The target is bacterial 1-deoxy-D-xylulose-5-phosphate synthase.

Target sequence: MTKLRDGNDVAIFGSGIMVSKALEAAKALELEGISVRVLNISTIKPLDREAVIRYASGVDAIVTAEEHTIIGGIGSAVVEALRGVSHAPVEFVGVPDTFGISAEGYGELLTHFKLTSEEVARTVRTLLKGDKK

Starting minibinder sequence: SPEETSQAVERLVAEIIRAKGGRLTERERKIAEVIMTTNRMVYITFLMREFGISEENIRQFIREELERIRAVLQ

Predicted starting complex, target first:
Amino acid sequence: MTKLRDGNDVAIFGSGIMVSKALEAAKALELEGISVRVLNISTIKPLDREAVIRYASGVDAIVTAEEHTIIGGIGSAVVEALRGVSHAPVEFVGVPDTFGISAEGYGELLTHFKLTSEEVARTVRTLLKGDKK
Amino acid sequence: SPEETSQAVERLVAEIIRAKGGRLTERERKIAEVIMTTNRMVYITFLMREFGISEENIRQFIREELERIRAVLQ
């Protein structure tokens, strides 16, 4: 797991193409005064639990961004790593529970399932406006 | 543009998979994973430099992605 961008308001854990969408969202949110931390997760077997806890700390919102959920995905792995730890609310941006998604028109599929930098940014804004504990 | 190049590679790989009906041999799956990981690594590195991310973080990202590629090829 590598920290790609520093930030103190939000942590985004990304994998695959969604890392690019997370970086684009982070740039847009910084213009709005929202400081965004971005992490790349290359593997989830094993996922470095200590690193997840460290990089998820000190923020008001946590987002996971992934294009695929077949192997339990990074979203479930991040939530599991945070079990028993006090943390900010977690929201997921990923492919819906529709296994066997055709590779036809990959770019169109990303837009159809809202796997865009705009959707990542919208998710962050929603979390930051939601209940804080 | 780097983004257009990245999308073109992903579209090409997706078209090849679709032409095979989504059925890849283990070797074909490994090759596709390597191509997709490498393509994404190049594009993400471009974005990291555009955003002023440190060379230390860029090197660490590349190292981790190369380790993932090595694991796929085993």
């Amino acid at each position: 797991m590598t920290k790609l961008r520093d930030g103190n308001d939000v942590a985004i854990f990304g994998s695959g193409i969604m890392v690019s969408k997370a970086l684009e969202a982070a740039k847009a949110l910084e213009l709005e005064g929202i400081s965004v931390r971005v992490l790349n997760i290359s593997t989830i077997k094993p996922l470095d639990r200590e690193a997840v806890i460290r990089y998820a700390s000190g923020v008001d919102a946590i987002v996971t961004a992934e294009e695929h959920t077949i192997i339990g995905g990074i979203g479930s792995a991040v939530v599991e790593a945070l079990r028993g730890v006090s943390h900010a609310p977690v929201e997921f941006v990923g492919v819906p529970d529709t296994f066997g998604i055709s590779a036809e028109g990959y770019g169109e599929l990303l837009t159809h399932f809202k796997l865009t930098s705009e959707e990542v940014a919208r998710t962050v804004r929603t979390l930051l406006k939601g209940d804080k504990k | 543009s780097p983004e257009e190049t990245s999308q073109a590679v992903e579209r090409l790989v997706a078209e090849i998979i679709r032409a095979k009906g989504g059925r890849l041999t283990e070797r074909e799956r490994k090759i596709a994973e390597v191509i997709m990981t490498t393509n994404r690594m190049v594009y993400i590195t471009f974005l990291m430099r555009e955003f002023g991310i440190s060379e230390e973080n860029i090197r660490q990202f590349i190292r981790e992605e190369l380790e993932r590629i090595r694991a796929v090829l085993q």

Structures and outcomes here are computed rather than measured, with each mutation's effect inferred from a modelled interface.

In the first round, variant R49K behaves as an improved binder in the prediction. The starting design has no reliable placement on the target, so there are no earlier contacts to compare. Lys49, in the binder's second helix, keeps the positive charge of arginine on a smaller group and makes no consistent contact with the target. The contacts therefore do not explain the gain. R49K is carried forward as the running best.

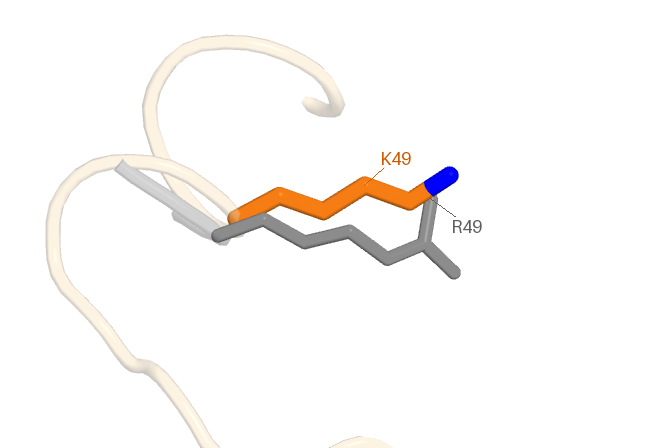
R49K, with the old side chain in gray and the new in orange; target residues, blue in close-ups, are too distant to be drawn here. Only one of the repeated predictions is pictured each time, with dashes for its possible hydrogen bonds; the discussion ignores those that don't recur across predictions.

The second round examines E10M, which diminishes predicted binding. Glu10, in the binder's first helix, rests against target Tyr106. Methionine offers similar reach without the charge, yet the model can no longer place the binder with confidence. This suggests that the carboxylate contributes something a nonpolar chain cannot supply, and Glu10 stays.

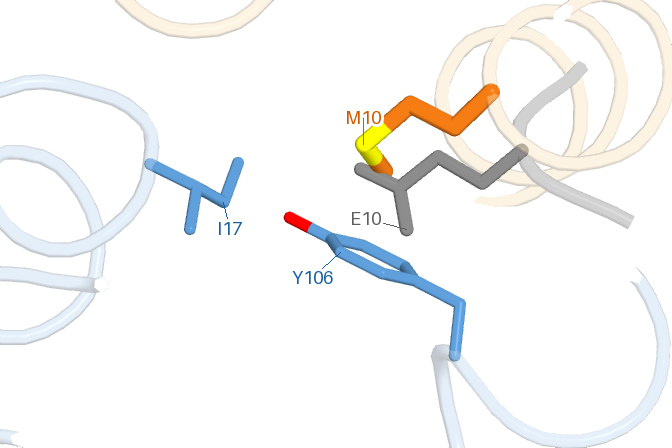
E10M beside target Ile17 and Tyr106.

Owing to F61I, the modelled complex weakens greatly. Phe61, in the binder's third helix, lies against Leu4 and Asn40, both in strands of the target. With isoleucine, no dependable binding arrangement emerges. A shorter side chain that branches near the backbone probably cannot cover this surface as the flat ring does. The running best keeps Phe61.

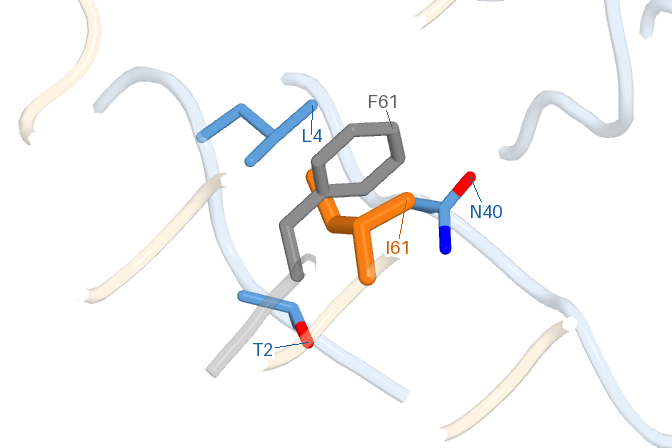
F61I with target Thr2, Leu4 and Asn40.

Together, E10R, F51L and E64R leave the binder's predicted hold far looser than that of the running best. Before the change, binder Glu10 meets target Tyr106, binder Phe51 covers target Leu23 and Lys27, and binder Glu64 hydrogen-bonds to target Thr2, Ser42 and the backbone of Met1. The variant reverses two charges, removes an aromatic ring and has no settled position on the target. Any of these changes could be responsible, and none is kept.

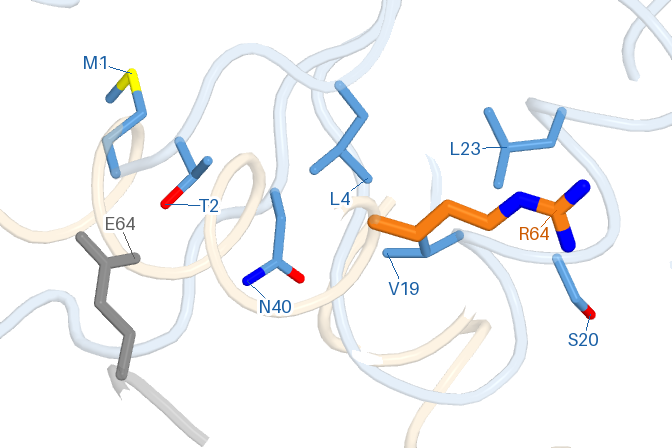
E64R, with the variant laid onto the earlier pose, near target Met1, Thr2, Leu4, Val19, Ser20, Leu23 and Asn40.

Per the model, combining M36V, R40Y and E65L probably impairs recognition of the target severely. In the binder's second helix, Met36 touches target Tyr106, while Arg40 lies over target Gly16 and Ile17 and forms a salt bridge with target Glu67. Binder Glu65 hydrogen-bonds to target Asn40. Valine has less reach than methionine, tyrosine cannot form the salt bridge, and a leucine side chain cannot hydrogen-bond. The variant's placement is too uncertain to show which loss matters, and it is set aside.

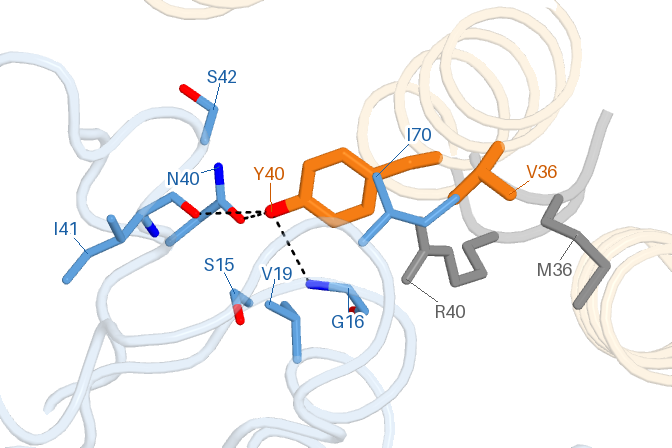
R40Y and M36V among target Ser15, Gly16, Val19, Asn40, Ile41, Ser42 and Ile70.

The variant carrying I44T, N57W and E65Q is predicted to be a badly compromised binder. In the running best, binder Ile44 sits on target Val19 and Ser20, while binder Asn57 and Glu65 hydrogen-bond to the target's Lys3 backbone and Asn40, respectively. No convincing complex forms after the change. Tryptophan may be too bulky where a small amide approaches the target's backbone, but its effect cannot be separated from the others. All three are dropped.

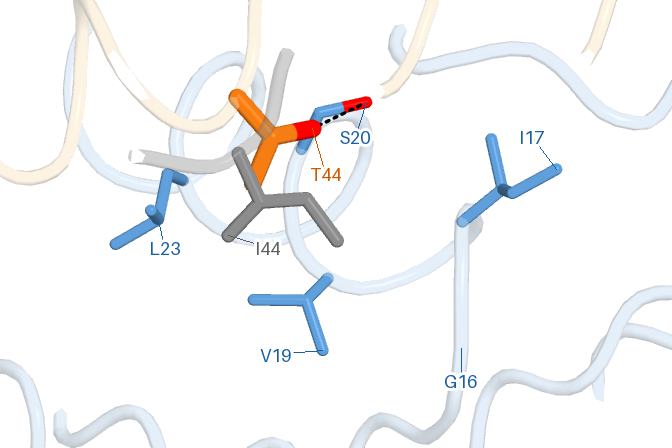
I44T with target Gly16, Ile17, Val19, Ser20 and Leu23.

Round seven examines F51H, and computed binding is diminished by it. Phe51, at the end of the binder's second helix, leans on Leu23 and Lys27 in a target helix. Histidine keeps a ring, but a smaller and more polar one, and the binder's position becomes uncertain. The leucine and the hydrocarbon stem of the lysine probably prefer a broad nonpolar partner. Phe51 remains.

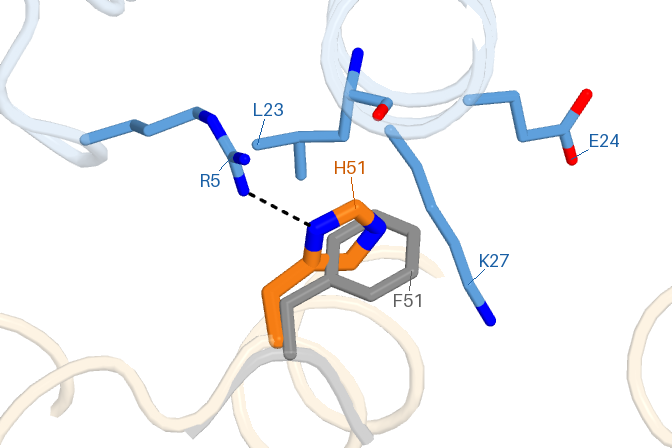
F51H facing target Arg5, Leu23, Glu24 and Lys27.

Owing to I17A, E64D and E65I in combination, the predicted complex weakens sharply. Binder Ile17 has no lasting contact with the target, whereas binder Glu64 and Glu65 share hydrogen bonds with target Met1, Thr2, Asn40 and Ser42. The variant cannot be placed reliably. Aspartate shortens one polar side chain and isoleucine replaces the other, which could unravel these bonds, although alanine might also disturb the binder's own packing. The running best is unchanged.

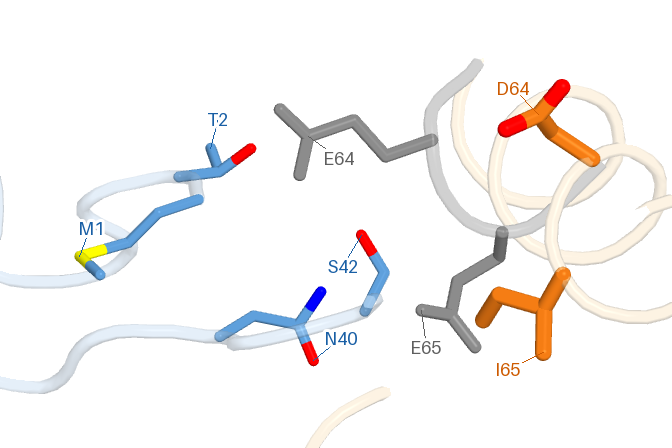
E64D and E65I, with the variant laid onto the earlier pose, beside target Met1, Thr2, Asn40 and Ser42.

On its own, E64I leaves the modelled hold on the target looser. Isoleucine cannot reproduce the hydrogen bonds from binder Glu64 to target Thr2, Ser42 and the Met1 backbone, and the model finds no clear way to seat the variant. This single mutation supports the inference that the site needs a hydrogen-bonding side chain, even though the glutamate also rests against nonpolar target Met1. Glu64 is retained.

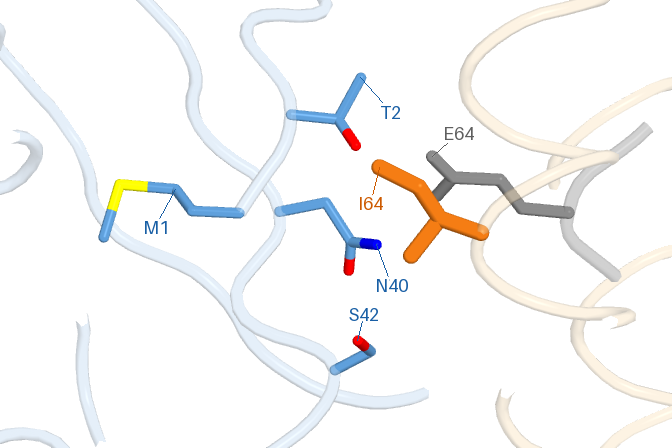
E64I with target Met1, Thr2, Asn40 and Ser42.

According to the model, I44R, I53V and E65R together probably impair recognition greatly. Binder Ile44 contacts target Val19 and Ser20, Ile53 in a binder loop contacts target Leu4, and binder Glu65 bonds to target Asn40. The variant has no well-defined bound position. Arginine might crowd the target helix at position 44, valine might fall short of the leucine, or the charge reversal at position 65 might be costly. The round cannot distinguish these explanations, and the set is discarded.

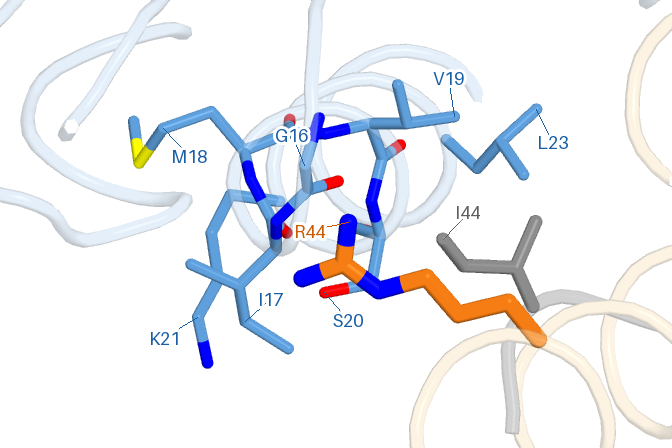
I44R, with the variant laid onto the earlier pose, near target Gly16, Ile17, Met18, Val19, Ser20, Lys21 and Leu23.

Variant L47F behaves as a compromised binder in the model. Leu47, in the binder's second helix, fits against target Ser20 and Leu23, and with phenylalanine the binder loses its reliable placement. Both side chains are hydrophobic, so shape is the likelier cause: a larger, rigid ring may not fit where the two helices meet. Leu47 stays.

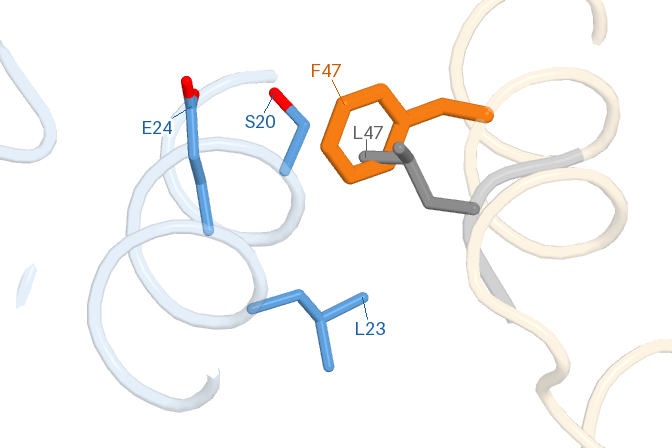
L47F opposite target Ser20, Leu23 and Glu24.

Round twelve examines I17F, which enhances predicted binding. Neither the old isoleucine nor the new phenylalanine, in the binder's first helix, touches the target consistently. Elsewhere, binder Phe51 gains contact with target Glu24, binder Arg68 gains a hydrogen bond to the backbone of target Ser42, and binder Met36 leaves target Tyr106. The benefit seems indirect, perhaps arising from how the larger ring settles among the binder's helices. I17F joins R49K in the running best.

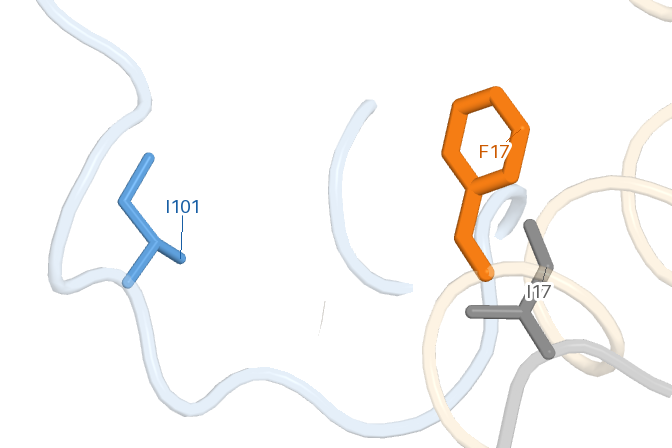
I17F with target Ile101.

Owing to R40N, I44S and R68E together, the predicted complex strengthens greatly. Binder Arg40 reaches out to form a salt bridge with target Glu67 and hydrogen bonds with target Thr69 and Tyr106. The asparagine that replaces it gives these up, stays against target Ile17, and hydrogen-bonds to the backbones of target Gly16 and Ser20 and to the Ser20 side chain. Binder Ser44 trades isoleucine's packing against target Val19 and Ser20 for a hydrogen bond to the Ser20 backbone. Short polar side chains plausibly suit the exposed backbone near the start of this target helix.

In the third helix, binder Arg68 contacts target Ser42 and Ile71, whereas the new Glu68 hydrogen-bonds to target Ser42 and the Thr43 backbone and touches target Ile44. The whole binder also shifts. Its Glu10 leaves target Tyr106 for a salt bridge with target Lys21, its Phe17 meets that tyrosine, and its Ala14 reaches target Leu110. Binder Glu33 and Leu47 lose contact with target Ile70 and Ser20, respectively. No single mutation can be credited, and all three enter the running best.

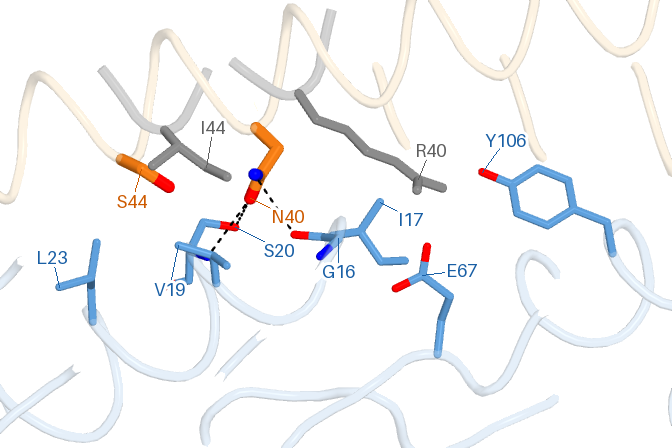
R40N and I44S among target Gly16, Ile17, Val19, Ser20, Leu23, Glu67 and Tyr106.

E50Q leaves the predicted hold about as it was. Glu50, in the binder's second helix, forms a salt bridge with target Lys27, and Gln50 meets the same lysine through a hydrogen bond. A neutral polar partner of the same length apparently serves about as well as a charged one. With no clear gain, the running best keeps Glu50.

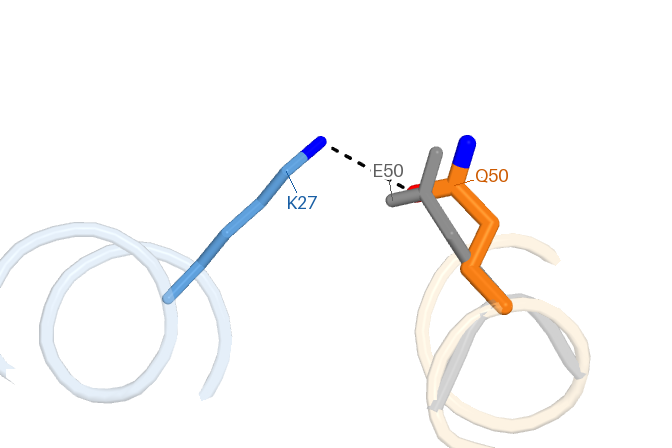
E50Q beside target Lys27.

Per the model, E33R probably leaves recognition of the target intact. In the binder's second helix, both Glu33 and Arg33 rest against target Tyr106, which suggests that this contact depends more on the side chain's hydrocarbon stem than on its charge. Binder Ala14 loses touch with target Leu110 at no evident cost. The mutation is not carried forward.

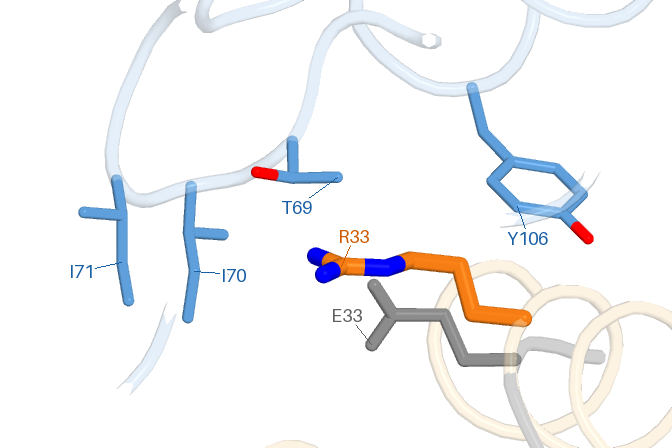
E33R with target Thr69, Ile70, Ile71 and Tyr106.

Variant M48V is predicted to be a poorer binder than the running best. Met48, in the binder's second helix, touches target Leu4, and valine keeps that contact while adding target Leu23. Binder Glu64 gains contact with target Ser42, but binder Ala14 and Phe17 part from target Leu110 and Gly107. These exchanges do not clearly explain the decline. Flexible methionine may fill the space better, and valine is generally less favorable in helices. Met48 is kept.

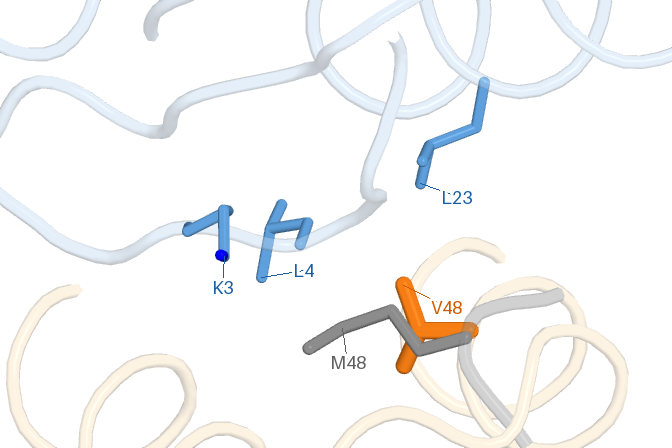
M48V near target Lys3, Leu4 and Leu23.

Round seventeen examines E67Q, and modelled binding is essentially unaffected. Glu67, in the binder's third helix, forms a salt bridge with target Lys45, whereas Gln67 only grazes target Ile44 and Lys45. Binder Glu68 gains packing against target Thr43, and binder Ala14 leaves target Leu110. The salt bridge seems to add little overall, as is common where water competes for charged groups. The running best retains Glu67.

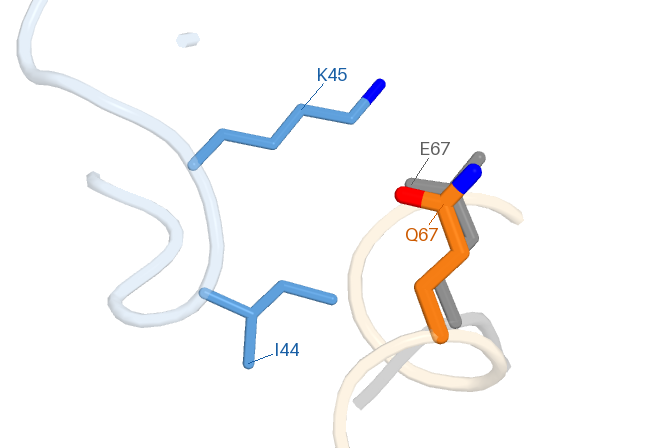
E67Q with target Ile44 and Lys45.

F17Y, R29Q and F61W jointly leave the computed hold far looser. Binder Phe17 lies on target Tyr106 and Gly107, while Tyr17 meets target Gly105 instead. Binder Gln29 loses arginine's faint contact with target Ala103. Binder Trp61 keeps phenylalanine's contacts with target Leu4, Val19 and Asn40, and adds a hydrogen bond to that asparagine. Elsewhere, binder Met48 gains target Leu23, but binder Ala14 and Glu33 lose their packing, and binder Glu64 loses its bond to the target's Met1 backbone. Either enlarged ring might disturb the fit, though neither is tested alone. None of the three is kept.

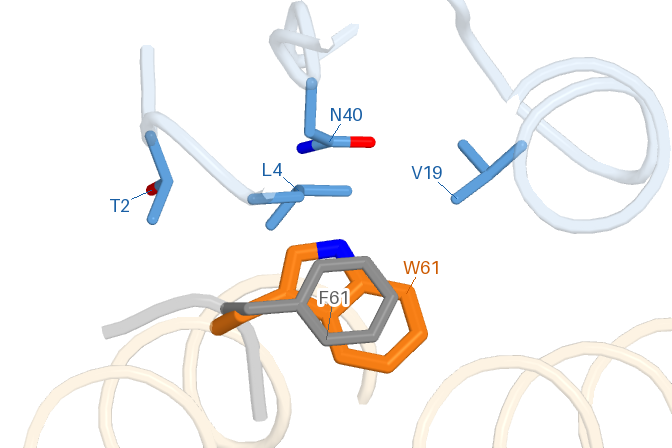
F61W with target Thr2, Leu4, Val19 and Asn40.

The model indicates that R18Q, N57Q and E65A together probably impair recognition severely. Binder position 18 makes no steady target contact in either form, and alanine at position 65 removes only a glancing contact with target Asn40. Binder Asn57 touches target Thr2 and hydrogen-bonds to the backbone of target Lys3, but the longer Gln57 does neither. The binder shifts, separating its Ala14 from target Leu110 and its Phe17 and Glu33 from target Tyr106. Loss of the backbone bond is a plausible cause, although the round does not isolate it. The running best stands.

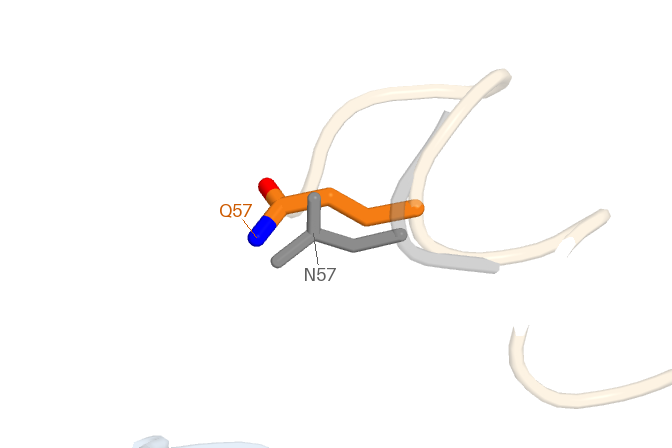
N57Q, with the old binder laid onto the new pose and no target residue near enough to be drawn.

The overall best design carries I17F, R40N, I44S, R49K and R68E. It is predicted to bind far better than the starting design, and its interface is modelled with confidence.

Final sequence: SPEETSQAVERLVAEIFRAKGGRLTERERKIAEVIMTTNNMVYSTFLMKEFGISEENIRQFIREELEEIRAVLQ

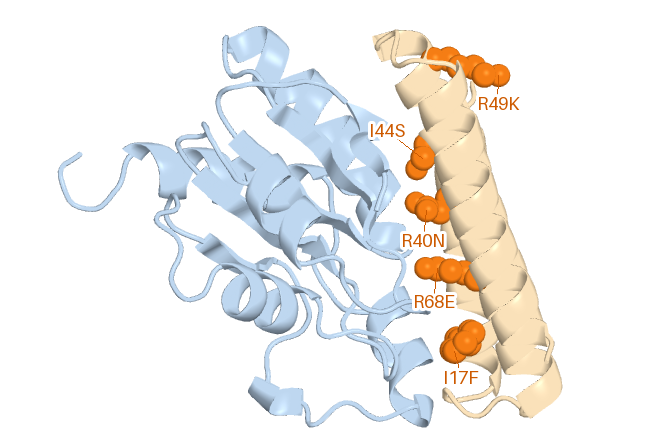
The whole final complex, with the target in pale blue, the binder in pale orange and the side chains that differ from the start as orange spheres.

The predictions favor a binder that covers target Leu4, Val19 and Leu23 with closely fitted hydrophobic side chains. Single mutations support phenylalanine at binder positions 61 and 51, leucine at 47 and methionine at 48. Around this patch they favor glutamate at binder position 64, which hydrogen-bonds to target Met1, Thr2 and Asn40, and at position 10, which pairs with target Lys21. Phenylalanine is preferred at binder position 17, where it ends up against target Tyr106 and Gly107, and binder Lys49 helps for reasons the contacts do not reveal.

The predictions also favor polar side chains that meet the target's backbone: binder Asn40, Ser44 and Glu68 as a set and, less certainly, Asn57. Charge appears to matter little at binder positions 33, 50 and 67 when each is changed alone. The changes to avoid, by these predictions, are side chains that branch near the backbone at binder positions 48 and 61, a bulky ring at 47, a polar ring at 51, and nonpolar replacements for the glutamates at 10 and 64.